# Nanobody designs against a DUF861 domain-containing protein

The target was a DUF861 domain-containing protein from Rhodobacterales: MAARFFALDPHGPQGGIQPGSSIDIANVLSGTPNERSASFASLGARFDVGIFVSDAYEERIDDYPVFEVMVILDGHATAESDDGVVTALEPGRVYLLEPGWSGTWRQSEAVRKFTVVFQP

The starting nanobody, numbered sequentially along its chain, was: EVQLVESGGGLVQAGGSLRLSCAASGFTVSTDLMTWYRQAPGKEREWVAAIDSGGNIQYADSVKGRFTISRDNSKNTVYLQMNSLKPEDTAVYYCNVQEKHARRLFTHYWGQGTQVTVSS

Here is the predicted structure of the unmutated complex.
Amino acid sequence: MAARFFALDPHGPQGGIQPGSSIDIANVLSGTPNERSASFASLGARFDVGIFVSDAYEERIDDYPVFEVMVILDGHATAESDDGVVTALEPGRVYLLEPGWSGTWRQSEAVRKFTVVFQP
Amino acid sequence: EVQLVESGGGLVQAGGSLRLSCAASGFTVSTDLMTWYRQAPGKEREWVAAIDSGGNIQYADSVKGRFTISRDNSKNTVYLQMNSLKPEDTAVYYCNVQEKHARRLFTHYWGQGTQVTVSS
């Protein structure tokens, strides 16, 4: 199979987006995420490039396990770190979440984002 | 080793019912996201119903109100009850589990499928 160079469709790959279980429901503080996602590319169990969609919810995060780059396509969220720093996430912006981060994720509306995930 | 074996498919008249079973081994059905997919000839595989570890259930719009997913932990088995079947439900039905390695990182396992044919 030849390597490809291609654009990531902001509405997902062919076949659409499907239910996923990335969000640990035990850590959900409010709301129902109804998470859906799809992979554009992955390499083993260590790397994924995909699209992720979730409804409004709030989540407690302790010691995030992976590097995650987020390209926000639609919707808004906030991330409040345990040391009090609040980061607003908004469409058209790109964010990095590093392993070890702890805080609270809050989203009052649906969010759609490209994600790149790497487990060191 | 994870194995999924589907059964319960067959030929049924429109308006009829079938119950599909997905017997699992090598993991516990209550610990991972279990999803039924289907694939009609010439079409892409599509998700139909999913049940997560917390018992949260999602259905595709095309089957909502007609299909019911359930789990029997004592038999390590997931079911799809299909009522009010239509010819457009004709497909091979697959069971899928997403084994979580880390947030956003999964391995998918698939059964070999069971044929459902709905005649008018």

All structures and binding effects here were computed rather than measured, and remain predictions however plausible they look.

## The CDRs along the target's 18–22 loop

According to the structural model, Q to Y at position 58 with R to T at position 104 decreased binding relative to the starting nanobody, the initial reference. In CDR2, Y58 still lay against target P19 but lacked the hydrogen bond to target R36. In CDR3, R104 had hydrogen-bonded to target S22 and T115 and packed against target F52 and V117, whereas the short T104 only grazed the surface. Both edits were dropped.

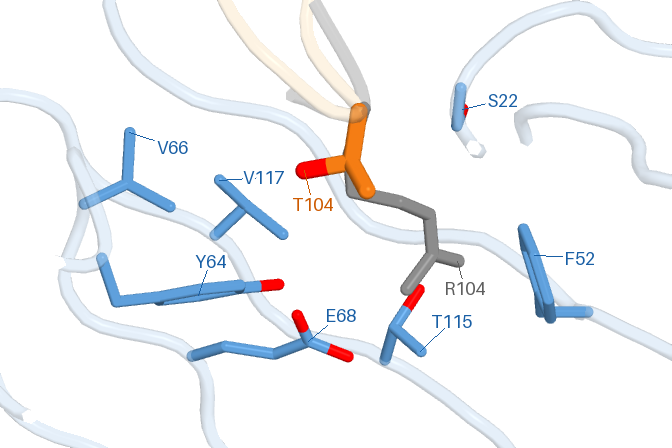
R to T at position 104 near target S22, F52 and V117, with the old side chain gray, the new one orange and target residues blue. These views use one predicted model apiece and draw its polar contacts as dashes; only those that persist from model to model count as bonds in the text.

For L to I at position 33 with K to N at position 100, the predicted effect on binding was strongly unfavorable. L33 in CDR1 had rested on target P19 and G20, and K100 in CDR3 had hydrogen-bonded to the backbone of target S21 and S22. The edited nanobody could not be placed reliably, so no new contacts explained its rejection.

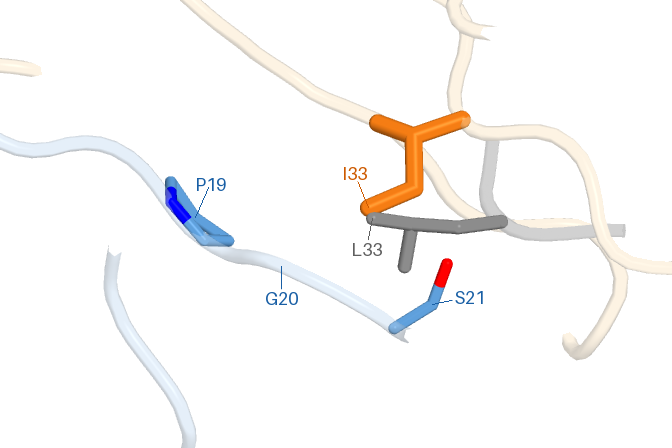
L to I at position 33 near target P19, G20 and S21.

With L to P at position 33 and R to K at position 104, binding was expected to fall below the reference. P33 gave up the leucine's packing and only brushed target S21. K104 formed a salt bridge with target E68, but sat near the like charge of target K113 and lacked the arginine's hydrogen bonds. Neither edit was kept.

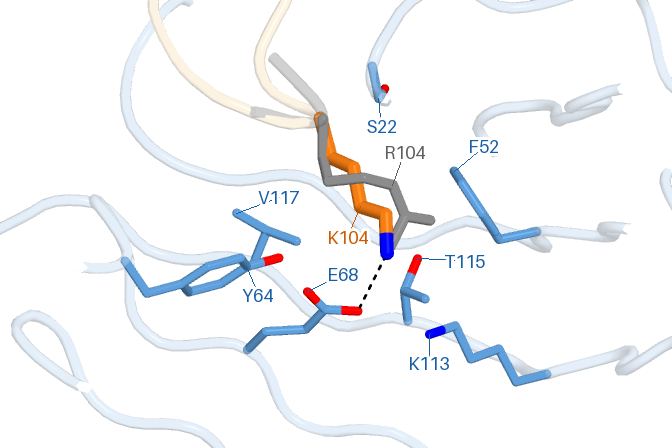
R to K at position 104 near target F52, E68 and K113.

The computed effect on affinity of A to V at position 50 with Q to F at position 58 was beneficial. V50 touched target P19 less than the alanine had. F58 kept the packing on that proline, a natural partner for an aromatic ring, but gave up the bond to target R36. Binder T35 and Y37 gained hydrogen bonds to target Q18, which may have compensated. The pair became the reference, with neither edit's share isolated.

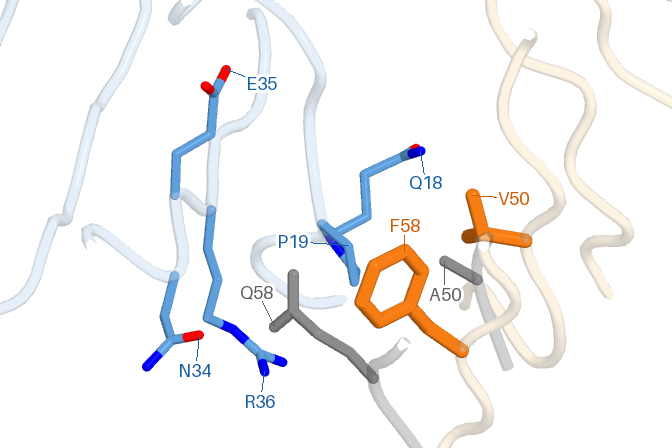
Q to F at position 58 and A to V at position 50 near target Q18, P19 and R36.

## CDR3 against the target's strands

Binding-wise, the design with H to F at position 101 and L to F at position 105 was modelled as severely impaired. F101 extended its contacts from target A45 to V117 and Q119. L105 had nestled among target A45, R46, F47, D48, V117 and Q119, but F105 moved toward target Y64 and V66. The pose shifted, breaking binder K100's backbone contacts and the salt bridge between binder R103 and target E59. The rings may have been too bulky together, and both were discarded.

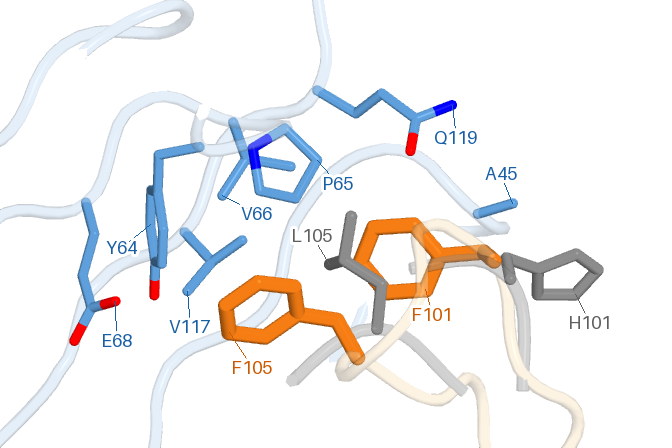
L to F at position 105 and H to F at position 101 near target A45, Y64, V66 and V117.

In the structural model, R to H at position 104 increased binding. Like the arginine, H104 packed against target F52 and V117 and bonded to target S22 through its own backbone, but it added a side-chain hydrogen bond to that serine. A compact, polar ring seemed to suit this partly hydrophobic site. The design became the reference.

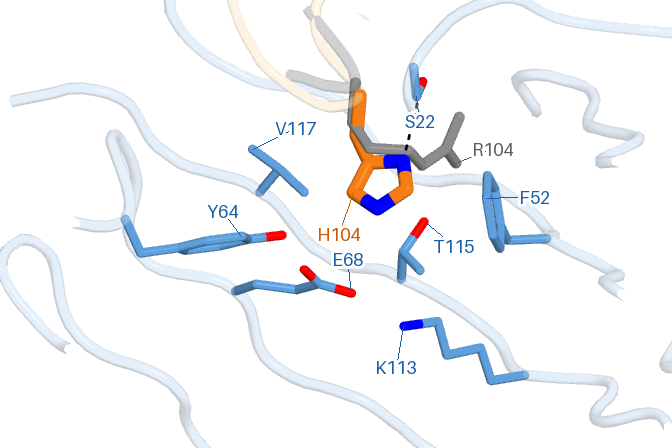
R to H at position 104 near target S22, F52 and V117.

The predicted effect of H to F at position 104 was sharply unfavorable. F104 still packed against target F52 and V117, but the hydrogen bonds to target S22 vanished, and binder R103 lost contact with target S22 and I23. A ring alone was apparently not enough without the histidine's polar nitrogens. H104 stayed.

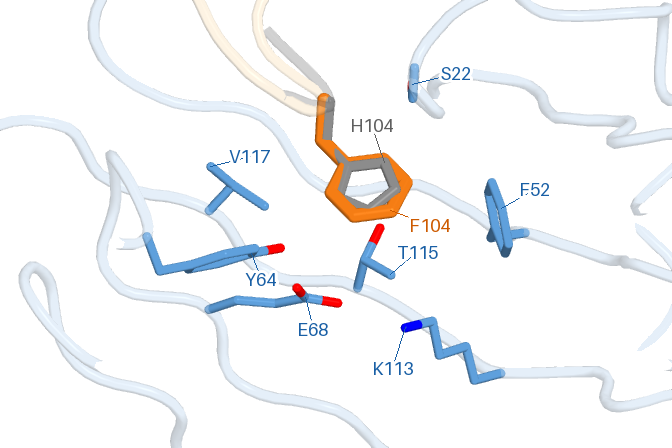
H to F at position 104 near target S22, F52, E68 and V117.

## CDR1 and the base of CDR3

Once D to H at position 32 was introduced, binding was expected to rise above the reference. Neither residue made steady contact with the target. Binder H104 gained a hydrogen bond to target E68, while some contacts with target Q18 lapsed. The contacts did not clearly explain the gain, which may have been indirect. The edit joined the reference.

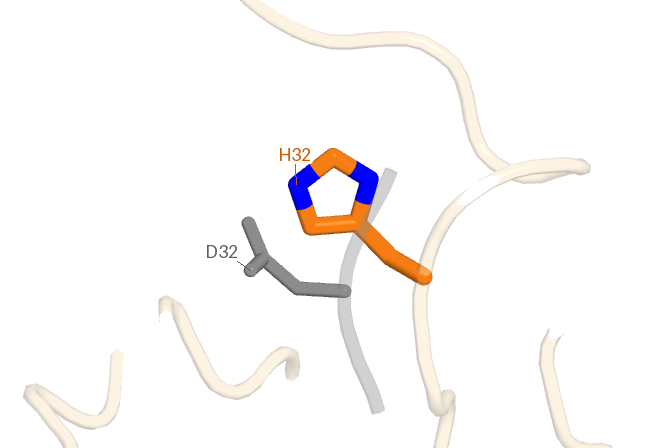
D to H at position 32, with no target residue close enough to be drawn.

For T to K at position 31 with Q to R at position 98, the computed effect on affinity was detrimental. Position 31 stayed clear of the target before and after. R98 hydrogen-bonded to target Q18, which the glutamine had only skimmed, but binder F106 came away from target S22. These changes offered little explanation, and the pair was dropped.

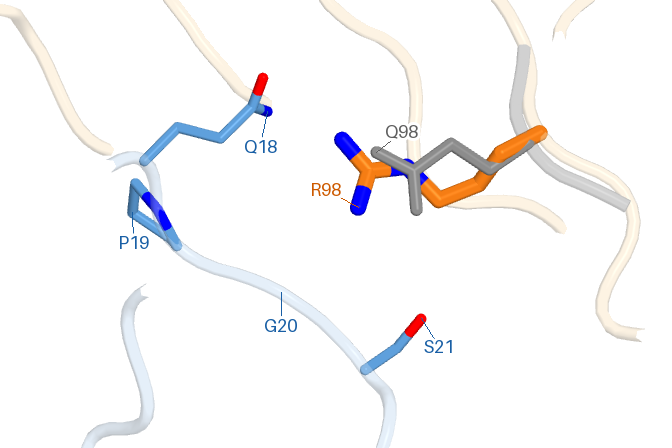
Q to R at position 98 near target Q18 and P19.

## The CDR3 tip and its flanks

Predicted binding was heavily impaired by K to R at position 100 with A to G at position 102. R100 reproduced the lysine's contacts with target S21 and S22, and G102, like the alanine, made only marginal contact. However, binder H104 lost its hydrogen bonds to target S22. Glycine's flexibility or arginine's bulk may have unsettled the loop. Neither was retained.

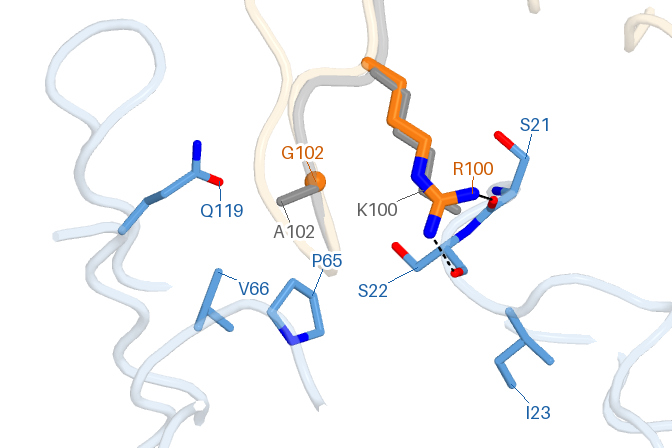
K to R at position 100 and A to G at position 102 near target S21, S22 and Q119.

According to the model, K to L at position 100 with R to V at position 103 greatly decreased binding. L100 still touched target S22, but its nonpolar side chain could not hydrogen-bond to the backbone. V103 kept contact with target Y64 while losing target S22, I23 and the salt bridge to E59. Removing both polar anchors probably accounted for the loss, and the reference stood.

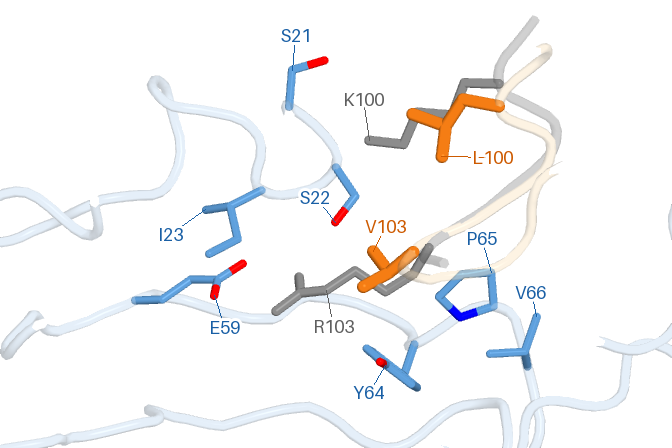
R to V at position 103 and K to L at position 100 near target S22, I23, E59 and Y64.

The predicted effect of H to V at position 101 was essentially null. Both side chains packed against target A45, suggesting that this modest contact did not need histidine's polarity. The reference kept H101.

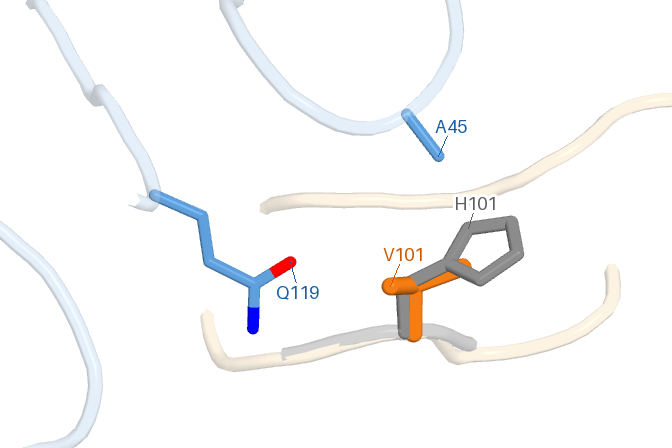
H to V at position 101 near target A45 and Q119.

With L to N at position 105, binding was expected to drop far below the reference. N105 hydrogen-bonded to the backbone of target A45, but of the leucine's broad packing only target V117 remained. Farther away, binder W47 lost its hold on target I17. The new bond seemed a poor exchange for a buried hydrophobic side chain, and L105 stayed.

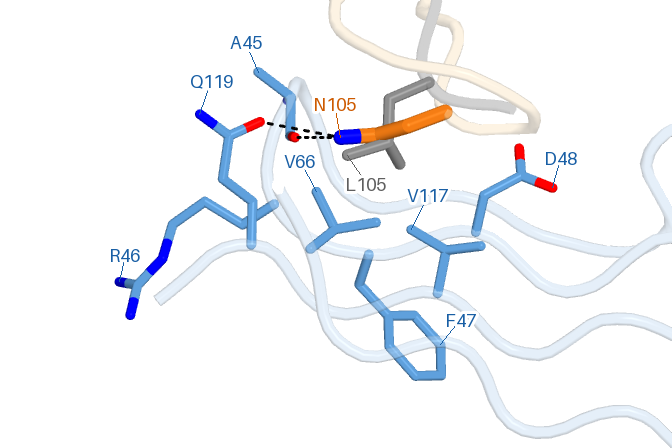
L to N at position 105 near target A45, F47 and V117.

The computed effect on affinity of F to T at position 106 was detrimental. F106 had leaned on target S22, whereas T106 made only glancing contact with target G44 and D48. Binder H104 also lost its bonds to target S22, so the large ring may have helped brace the loop. The edit was dropped.

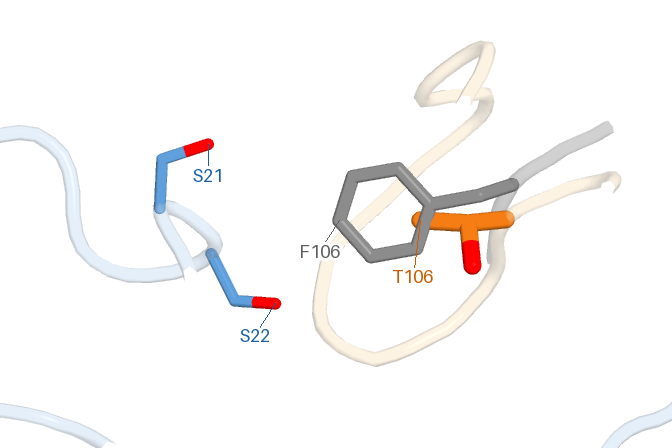
F to T at position 106 near target S21 and S22.

Binding-wise, the design with L to S at position 105 was predicted to be severely impaired. S105 packed only against target V117, and binder W47 and K100 lost hydrogen bonds to target I17 and S21, respectively. As with asparagine, a polar side chain appeared unable to fill the leucine's site. The reference was unchanged.

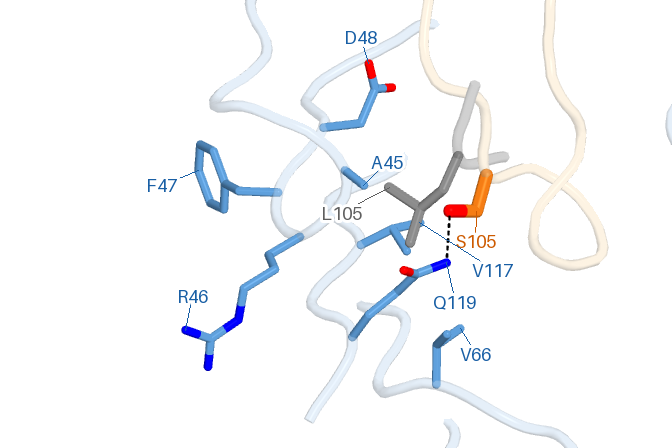
L to S at position 105 near target A45, F47, V117 and Q119.

In the structural model, R to G at position 103 with H to R at position 104 sharply decreased binding. G103 gave up the arginine's packing and its salt bridge to target E59. R104 reached both target E59 and E68, but lacked the histidine's bonds to target S22 and its packing on target V117. Supplying the charge from the next position did not appear to replace the original arrangement, and both edits were discarded.

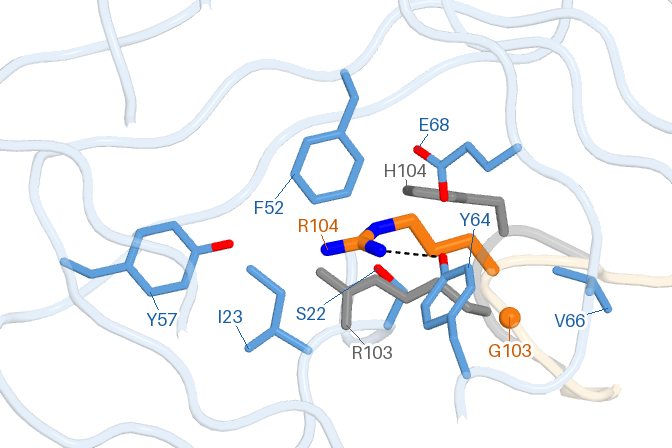
H to R at position 104 and R to G at position 103 near target S22, F52, Y64 and E68.

For Q to R at position 98 alone, the predicted effect on binding was about null. R98 again turned a faint contact with target Q18 into a hydrogen bond, without evident benefit, and was not adopted. This suggested that the earlier paired loss came from K31 or from the combination.

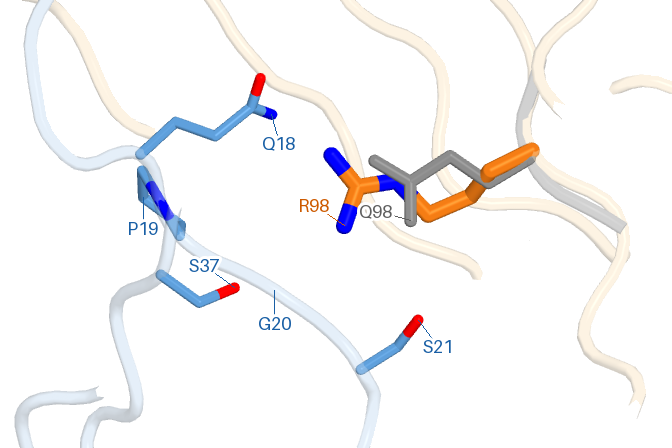
Q to R at position 98 near target Q18, P19 and G20.

## What the predictions favored

The best design carried D to H at position 32, A to V at position 50, Q to F at position 58 and R to H at position 104. It had a confidently modelled interface and was predicted to bind far better than the start: EVQLVESGGGLVQAGGSLRLSCAASGFTVSTHLMTWYRQAPGKEREWVAVIDSGGNIFYADSVKGRFTISRDNSKNTVYLQMNSLKPEDTAVYYCNVQEKHARHLFTHYWGQGTQVTVSS

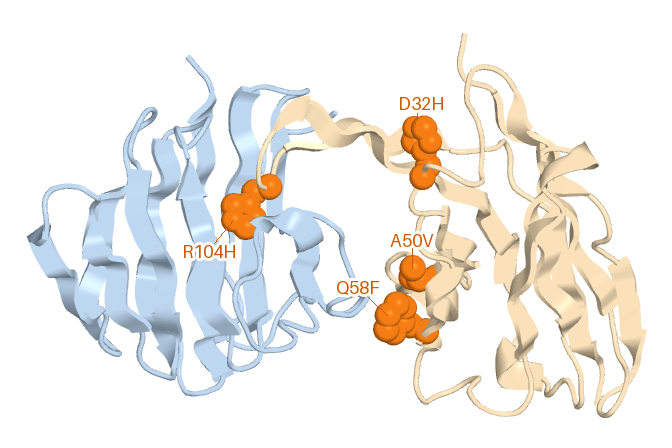
The whole final complex, with the target pale blue, the binder pale orange and side chains that differ from the start as orange spheres.

The predictions favored a binder that held both the target's 14–23 loop and its strands. Along the loop, binder W47 covered target G15 to P19, binder T35 and Y37 hydrogen-bonded to target Q18, and binder L33 and F58 packed against target G20 and P19, respectively. F58 was favored in company with V50, and H32 helped without steady contact.

In CDR3, the clearest preferences were a hydrophobic leucine at 105, a polar histidine ring at 104 linking target S22 and E68, and a large phenylalanine at 106. Paired edits also supported keeping K100 for the target's backbone and R103 for target E59. Positions 98 and 101 each tolerated a substitution. The predictions argued against small polar residues at 105 or 106, a nonpolar ring at 104, and edits that bought a new contact at the expense of CDR3's hydrogen bonds around target S22.